The target is the Halobacterial output domain-containing protein from Haloferacales, possibly a single domain of it: MSEPLRVFDLRGVYVFRYEGSVPPALESAYNEVEDRYEVSQREDLDALPMPYELVEDPDDFRVRFRGDPPAEVLESAVFVADGPMATTVLCPDSDARERAVAAGGDRVD

The starting binder is a nanobody, numbered sequentially along its chain, as is the target: QLQLVESGGGLVQAGGSMRLSCAASRNINFYDIGWHRQAPGKQRELVAKIYGGSTYYADSVKGRFTISRDNTKNTVYLQMNSLKVEDTAVYYCAANFAWSDDAYWGQGTQVTVSS

This is the structural model for those sequences.
Amino acid sequence: MSEPLRVFDLRGVYVFRYEGSVPPALESAYNEVEDRYEVSQREDLDALPMPYELVEDPDDFRVRFRGDPPAEVLESAVFVADGPMATTVLCPDSDARERAVAAGGDRVD
Amino acid sequence: QLQLVESGGGLVQAGGSMRLSCAASRNINFYDIGWHRQAPGKQRELVAKIYGGSTYYADSVKGRFTISRDNTKNTVYLQMNSLKVEDTAVYYCAANFAWSDDAYWGQGTQVTVSS
Repeated sequence: MSEPLRVFDLRGVYVFRYEGSVPPALESAYNEVEDRYEVSQREDLDALPMPYELVEDPDDFRVRFRGDPPAEVLESAVFVADGPMATTVLCPDSDARERAVAAGGDRVD
Repeated sequence: QLQLVESGGGLVQAGGSMRLSCAASRNINFYDIGWHRQAPGKQRELVAKIYGGSTYYADSVKGRFTISRDNTKNTVYLQMNSLKVEDTAVYYCAANFAWSDDAYWGQGTQVTVSS
């Protein structure tokens, strides 16, 4: 059941959500406003206490909403990219993505 | 909502220099930021773009224009040197996530190059 933690490479910033104990090397990478880690040095990911999968192409985890995404989708999202025409949600795993699609989101082409 | 405000435009003689600024209302780390321009009667064209550690320049401005970013001010600059009359246009700042076509646009700033 245990999909690995997914870490997203967003233009050289490594972004993920993690609810476990904060490794000391990653304390400064936590964005508490957005509730996510934003790691600027790939080597610092070695501090994670579990295996992770680096995702360089986020399309497989992306869902687009023309209206406001439902609260439960936003709650689990790694990243919410507001745009003037749509809101794009970056989901943490395949299950979250499928729930977002079921809630009315569109898969990225 | 991300807001973008361009400044620095105006009148300049051919051969002169000008620096445009694009101030963002919040952190721009995850955005691709570009300058576009639209001359009268022409389509809007991408002039320069900064994305991650990379830059892009249209052939018509390569070697004359430089895009840069000041992360402490959430501001992107376009330094324009050796200006030509053909550079006359309204210049727009645009920002979008790398995986999105859905861009925020500024209101534009006029650049006029006189001969």

Every structure and binding outcome here is a computed prediction rather than a measurement.

The first trial combines p.Phe30Leu in the binder's CDR1 with p.Phe97Lys and p.Ala98Leu in CDR3, and predicted affinity is higher. The pose shifts, but Leu30 keeps most of the phenylalanine's contacts, lying against target Leu10, Val13, Glu38 and Phe79. Lys97 still rests on target Phe79 and Ala81 and adds a hydrogen bond to the Val80 backbone. Where Ala98 meets only target Arg11, Leu98 also reaches Leu10 and Phe79.

Elsewhere, binder Ser100 gains a hydrogen bond to the backbone of target Asp82, while binder Trp99 and Asp102 lose theirs to target Arg62 and Met85, respectively. Fuller coverage of the hydrophobic strand surface may explain the gain, though no single replacement can take the credit. All three are carried into the running best.

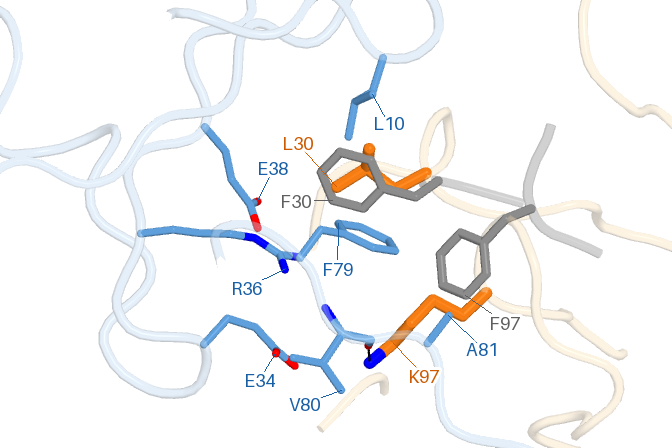
The replacements p.Phe30Leu and p.Phe97Lys near target Leu10, Glu38, Phe79, Val80 and Ala81, with old side chains gray, new ones orange and target residues blue. These views use one predicted model apiece and draw its polar contacts as dashes; the discussion ignores those that don't recur across predictions.

Next, p.Ser100Met in CDR3 is predicted to be damaging. The serine's hydrogen bond to the backbone of target Asp82 gives way to methionine contacts with target Ala81 and Gly83, and binder Lys97 comes close to the like charge of target Arg36. A long nonpolar side chain seems less suited than a small polar one to this strand end, so Ser100 stays.

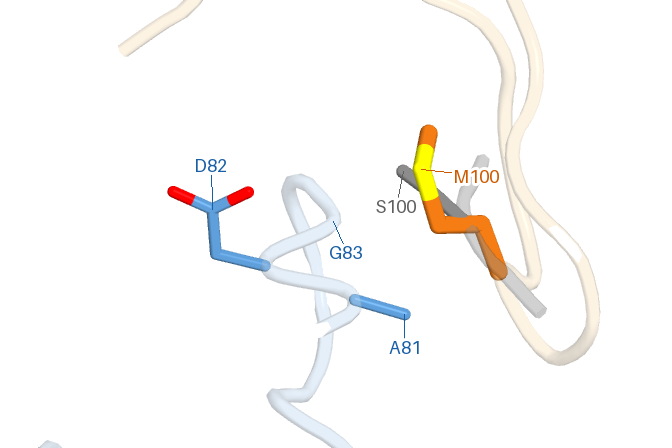
The replacement p.Ser100Met beside target Ala81, Asp82 and Gly83.

With p.Arg26Lys and p.Asn29Asp together in CDR1, predicted affinity is much lower. In the running best, Arg26 only grazes target Asn31, and Asn29 hydrogen-bonds to the backbone of target Arg11. The variant cannot be placed reliably on the target. Turning a neutral amide into an acid near acidic target residues could be the cause, but the effects are not separated, and both replacements are dropped.

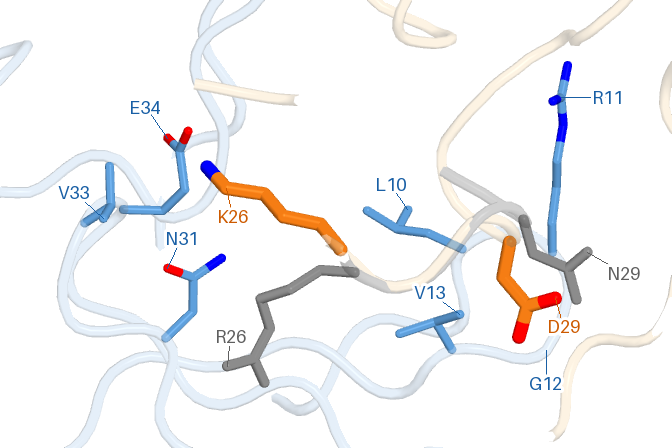
The replacements p.Arg26Lys and p.Asn29Asp, laid onto the earlier pose near target Arg11, Val13, Asn31 and Glu34.

Pairing p.Arg26Tyr in CDR1 with p.Ser100Tyr in CDR3 lowers predicted affinity. Tyr26 lies against target Asn31 and Val33, where the arginine makes only a glancing contact. Tyr100 covers target Ala81, Asp82 and Gly83 but lacks the serine's hydrogen bond. Binder Asn29 and Asp101 also pick up contacts with target Val13 and Pro84, respectively. The broader contact apparently does not repay the cost of fitting in the rings, and neither is kept.

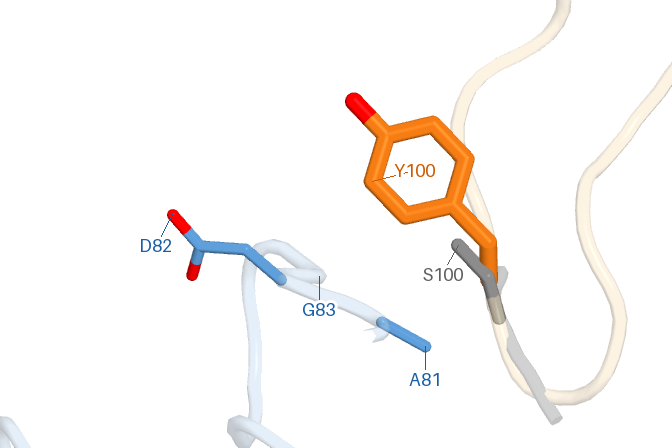
The replacement p.Ser100Tyr with target Ala81, Asp82 and Gly83.

In CDR2, p.Tyr51Phe is predicted to be advantageous. Tyr51 has no consistent target contact in the running best, whereas Phe51 sits against Arg11, a loop residue of the target. The only chemical difference is the hydroxyl, and removing it may let the ring settle along the arginine side chain without stripping water from a polar group. Phe51 joins the running best.

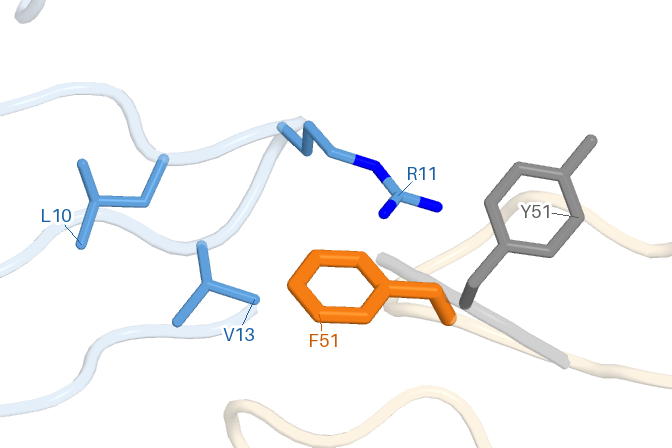
The replacement p.Tyr51Phe near target Leu10, Arg11 and Val13, with the old binder laid onto the new pose.

The trial of p.Asp32Trp in CDR1 with p.Phe51Asp in CDR2 gives much lower predicted affinity. Asp32 forms a salt bridge with target Arg11, while Trp32 finds no lasting partner. Asp51 makes its own salt bridge to that arginine in place of the ring contact. An acid and an aromatic residue are still present, so the result suggests that their placement matters. The running best is unchanged.

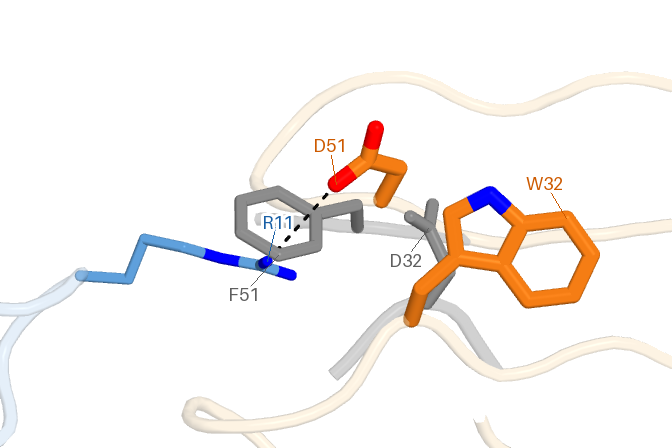
The replacements p.Asp32Trp and p.Phe51Asp around target Arg11, with the old binder laid onto the new pose.

The CDR3 replacement p.Leu98Trp is predicted to be severely damaging. Leu98 fits against target Leu10 and Phe79, and with tryptophan there the complex has no dependable modeled arrangement. The rigid indole is plausibly too large for the space, even though it is hydrophobic. Leu98 is retained.

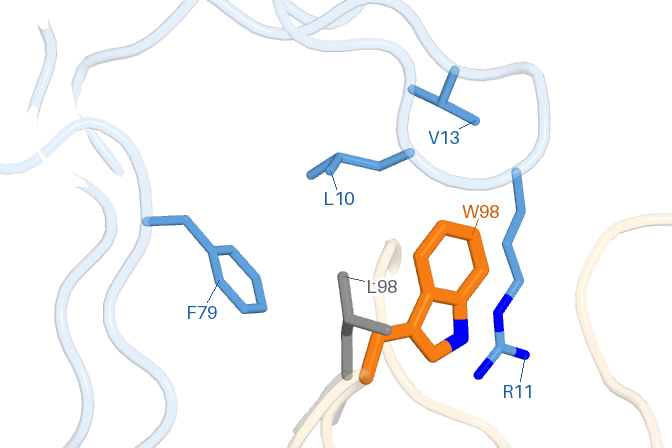
The replacement p.Leu98Trp among target Leu10, Arg11, Val13 and Phe79.

Predicted affinity is far lower with p.Leu30His in CDR1. In the running best, Leu30 touches target Leu10, Val13, Val15, Glu38 and Phe79, a mostly nonpolar patch formed by strands. The histidine variant has no trustworthy pose from which to read contacts. Burying a polar imidazole here would probably leave its nitrogens short of partners, and the leucine stays.

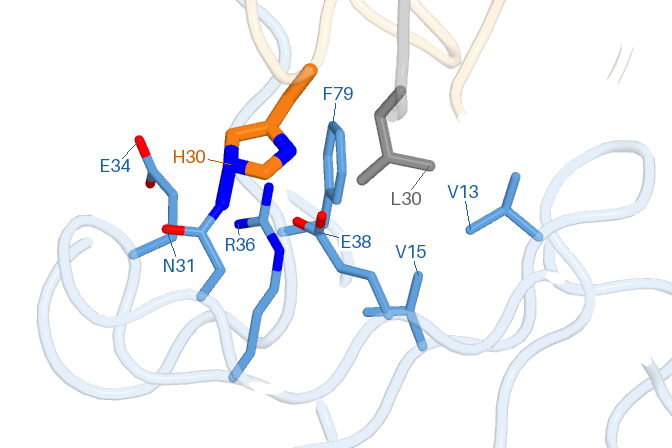
The replacement p.Leu30His near target Val13, Val15, Glu38 and Phe79.

Back in CDR3, p.Leu98Gly makes predicted affinity much lower. Glycine removes the side chain that meets target Leu10 and Phe79, and the binder's placement becomes uncertain. A gap at the interface and a more flexible loop are both reasonable explanations. Taken with the tryptophan result, this suggests that the site suits a medium-sized hydrophobic residue such as the leucine, which remains.

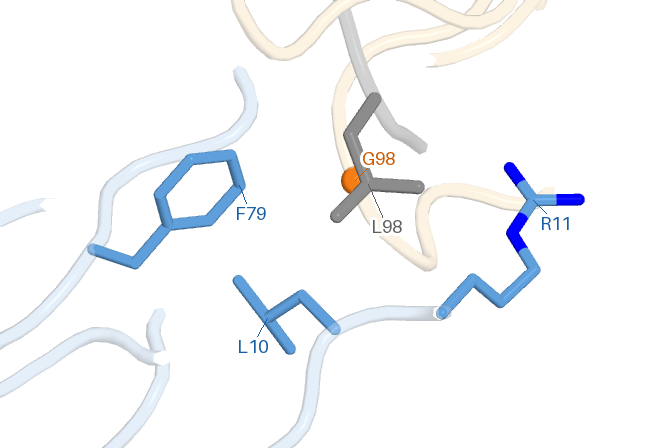
The replacement p.Leu98Gly beside target Leu10, Arg11 and Phe79.

The combination of p.Phe51Leu and p.Gly52Ala in CDR2 with p.Leu98Tyr in CDR3 is predicted to be highly damaging. Beforehand, Phe51 leans on target Arg11, Gly52 brushes target Val13, and Leu98 contacts target Leu10 and Phe79. Afterward, no reliable pose emerges. A bulky ring at binder position 98 echoes the tryptophan trial, but the CDR2 replacements could also contribute. None is carried forward.

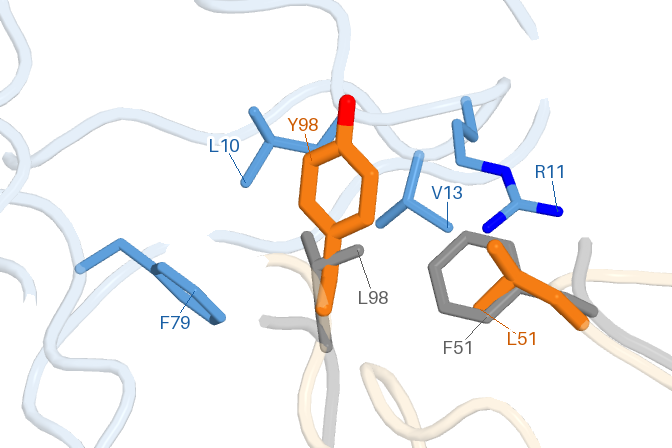
The replacements p.Phe51Leu and p.Leu98Tyr with target Leu10, Arg11, Val13 and Phe79.

Tried alone, p.Ser100Tyr in CDR3 gives lower predicted affinity. The serine's hydrogen bond to the target Asp82 backbone disappears. The tyrosine spreads over target Ala81, Asp82, Gly83 and Thr88 and hydrogen-bonds to Thr88 and the Ala86 backbone. These richer contacts do not explain the decline, although accommodating the ring may carry a cost of its own. The running best keeps Ser100.

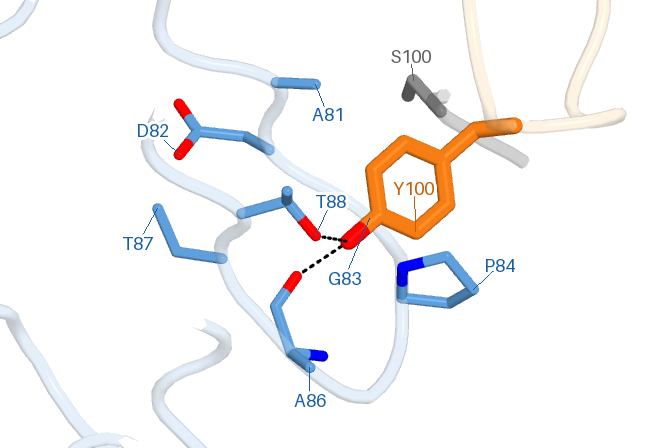
The replacement p.Ser100Tyr near target Ala81, Asp82, Gly83, Ala86 and Thr88.

Lengthening a CDR1 amide through p.Asn29Gln is predicted to be damaging. Asn29 lies against target Glu38 in the running best, while Gln29 contacts target Val13 and makes a backbone hydrogen bond with target Arg11. New polar contacts appear elsewhere, including a salt bridge from binder Lys97 to target Glu34. However, binder Leu30, Phe51 and Lys97 lose contact with target Val15, Arg11 and Phe79, respectively. That lost packing may outweigh the gains, and Asn29 stays.

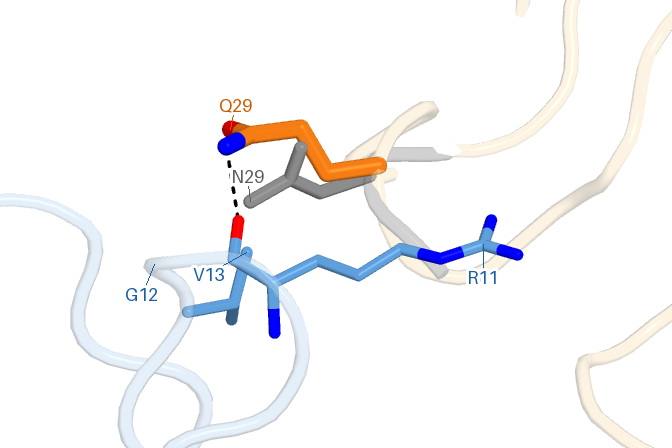
The replacement p.Asn29Gln by target Arg11, Gly12 and Val13, with the old binder laid onto the new pose.

With p.Ser100Thr in CDR3, predicted affinity is much lower. Threonine preserves the hydrogen bond to the target Asp82 backbone and adds contact with target Ala81, so that bond alone cannot account for the preference for serine. Despite some new CDR1 contacts, binder Leu30, Phe51 and Trp99 part from target Phe79, Arg11 and Thr88, respectively. The extra methyl group may nudge the binder out of its fit. Serine, the smallest residue tried here, is retained.

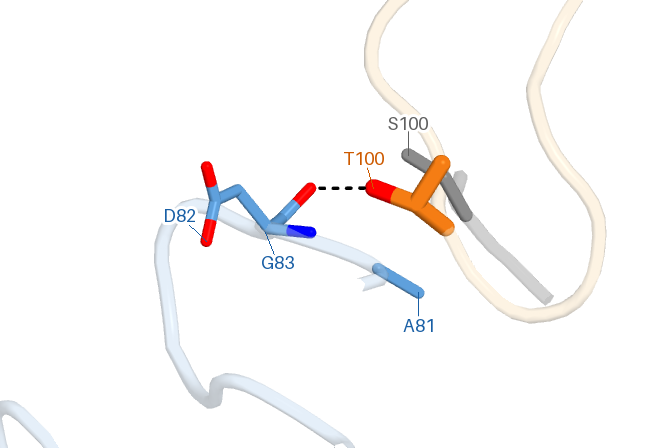
The replacement p.Ser100Thr next to target Ala81, Asp82 and Gly83.

Introducing p.Gly53Arg and p.Ser54Asp in CDR2 yields higher predicted affinity. Neither original residue engages the target consistently. Arg53 forms a salt bridge with target Asp9, lies along target Arg11 and Gly12, and shares a backbone-to-backbone hydrogen bond with Arg11. Asp54 forms a salt bridge with that same arginine.

Binder Asn27 and framework Asn71 also gain hydrogen bonds to target Glu38 and Ser40, respectively. The new charges appear to complement the neighboring acid and base on the target, though this trial does not separate their contributions. Both replacements enter the running best.

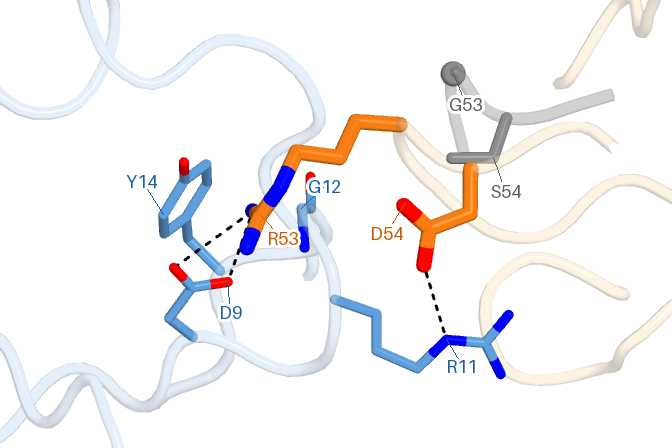
The replacements p.Gly53Arg and p.Ser54Asp with target Asp9, Arg11, Gly12 and Tyr14.

In the same loop, p.Asp54Leu is predicted to be damaging. The salt bridge to target Arg11 is reduced to a faint leucine contact. Binder Arg53 also loses its salt bridge to target Asp9 and its backbone hydrogen bond with Arg11, while picking up contact with target Gln41. This suggests that Asp54 both supplies a useful charge and helps position its neighbor, and it is kept.

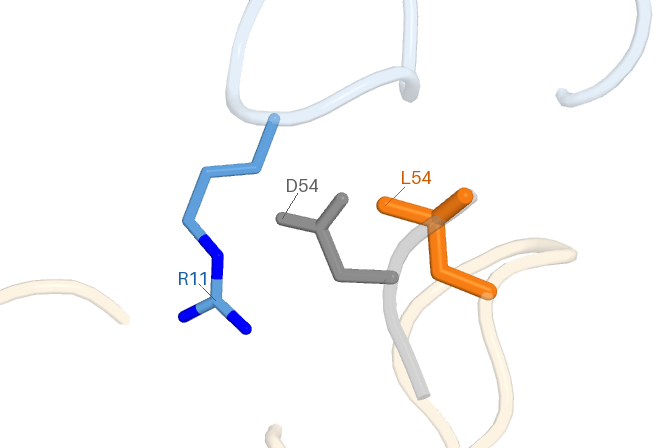
The replacement p.Asp54Leu beside target Arg11.

Predicted affinity is far lower when p.Asn27Asp in CDR1 accompanies p.Phe51Arg and p.Arg53Tyr in CDR2. In the running best, Asn27 hydrogen-bonds to target Glu38, Phe51 rests on target Arg11, and Arg53 pairs with target Asp9. The variant's position on the target is unresolved. In the old pose it would set acid beside acid and arginine beside arginine while removing a salt bridge, any of which could be responsible. All three replacements are discarded.

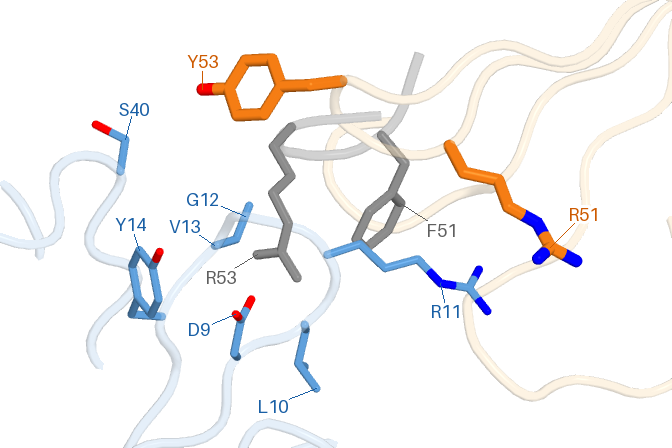
The replacements p.Phe51Arg and p.Arg53Tyr near target Asp9, Leu10, Arg11, Gly12 and Val13.

Together, p.Lys97His and p.Trp99Tyr in CDR3 are predicted to be strongly damaging. His97 stays against target Phe79 and Ala81 but exchanges the hydrogen bond to the target Val80 backbone for one to Arg36. Trp99 spans target Leu10, Pro58, Arg62, Phe79, Thr88 and Leu90, whereas Tyr99 keeps only Arg62, Phe79 and Leu90, adding a backbone hydrogen bond with Arg62. Binder Leu30 also loses target Phe79, and binder Arg53 loses its salt bridge. The smaller ring's reduced coverage is a plausible cause, though it is not isolated, and neither replacement is kept.

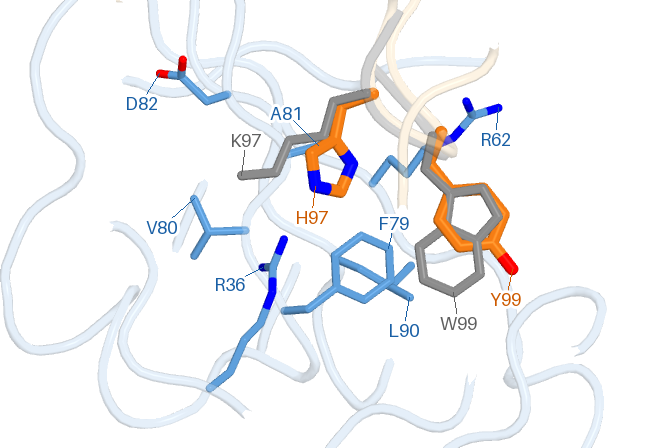
The replacements p.Lys97His and p.Trp99Tyr near target Arg36, Arg62, Phe79, Val80 and Leu90, with the old binder laid onto the new pose.

A trial of p.Asn29His in CDR1, p.Arg53Glu in CDR2 and p.Trp99Phe in CDR3 gives much lower predicted affinity. Asn29 hydrogen-bonds to target Glu38 and Arg53 bridges to target Asp9, but neither His29 nor Glu53 holds a stable contact. Phe99 keeps most of the tryptophan's partners and gains a backbone hydrogen bond with target Arg62, but misses Thr88. Binder Asp54 loses its salt bridge too. Repulsion between Glu53 and target Asp9 may unsettle CDR2, although the blame cannot be divided. The running best stands.

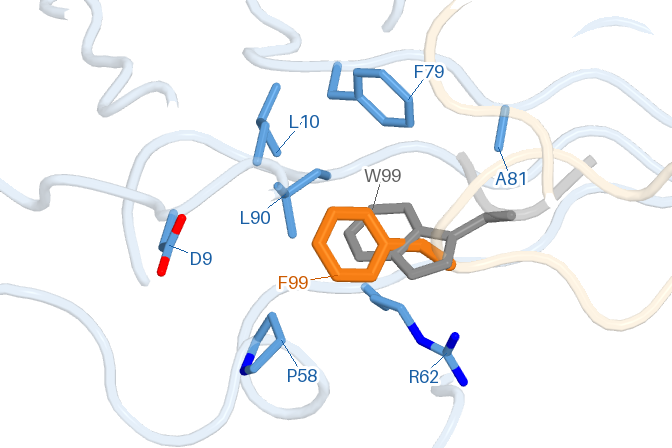
The replacement p.Trp99Phe among target Leu10, Pro58, Arg62, Phe79 and Leu90.

In CDR1, p.Asp32Pro is predicted to be severely damaging. Proline only skims target Arg11, where aspartate forms a salt bridge, and binder Trp99 loses contact with target Thr88. New contacts from binder Phe51 to target Leu10 and from binder Asp54 to target Arg11 do not appear to compensate. Loss of the charge pair fits both this result and the earlier Trp32 variant, though proline may also strain the backbone. Asp32 remains.

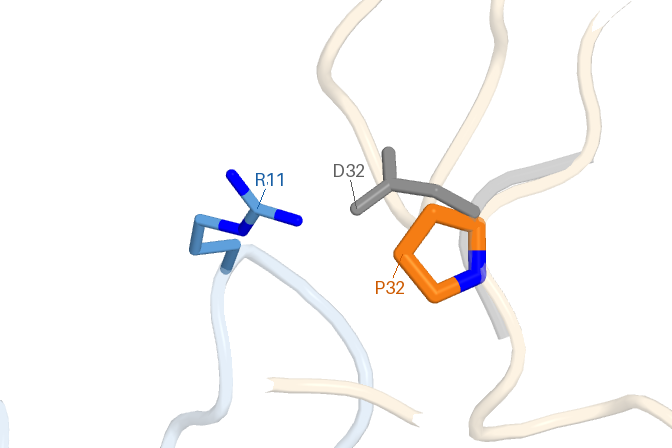
The replacement p.Asp32Pro beside target Arg11.

The best design overall carries p.Phe30Leu, p.Tyr51Phe, p.Gly53Arg, p.Ser54Asp, p.Phe97Lys and p.Ala98Leu. Its predicted affinity is much higher than that of the starting nanobody, and its interface is modeled with confidence.

Its sequence is: QLQLVESGGGLVQAGGSMRLSCAASRNINLYDIGWHRQAPGKQRELVAKIFGRDTYYADSVKGRFTISRDNTKNTVYLQMNSLKVEDTAVYYCAANKLWSDDAYWGQGTQVTVSS

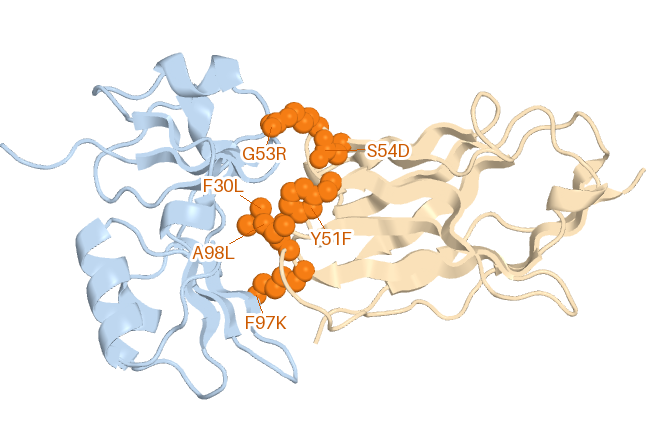
The whole final complex, with the target pale blue, the binder pale orange and side chains that differ from the start as orange spheres.

Against this target, the predictions favor a binder that covers the hydrophobic strand surface around target Leu10 and Phe79 with closely fitting side chains. That means leucine at binder positions 30 and 98, and a broad tryptophan at 99 that extends toward target Pro58, Arg62, Thr88 and Leu90. Alongside them, binder Lys97 offers a long chain to lie on target Phe79 and Ala81 and a hydrogen bond to the Val80 backbone. Binder position 100 does best with a small serine beside the target Asp82 backbone.

The predictions also favor surrounding target Arg11 with acids at binder positions 32 and 54 and a phenylalanine at 51, while binder Arg53 pairs with target Asp9. Neutral asparagines at binder positions 27 and 29 supply hydrogen bonds to target Glu38. The preferences at binder positions 27, 53, 97 and 99 are less certain, since those residues change only in combination with others.

What the predictions disfavor in the binder is histidine at 30, a large ring or glycine at 98, residues bulkier than serine at 100, a longer amide at 29, loss of the acid at 32 or 54, and probably like charges facing target Asp9, Arg11 or Glu38. Extra contacts around the edge tend not to raise predicted affinity when they come at the expense of the central packing or the salt bridges.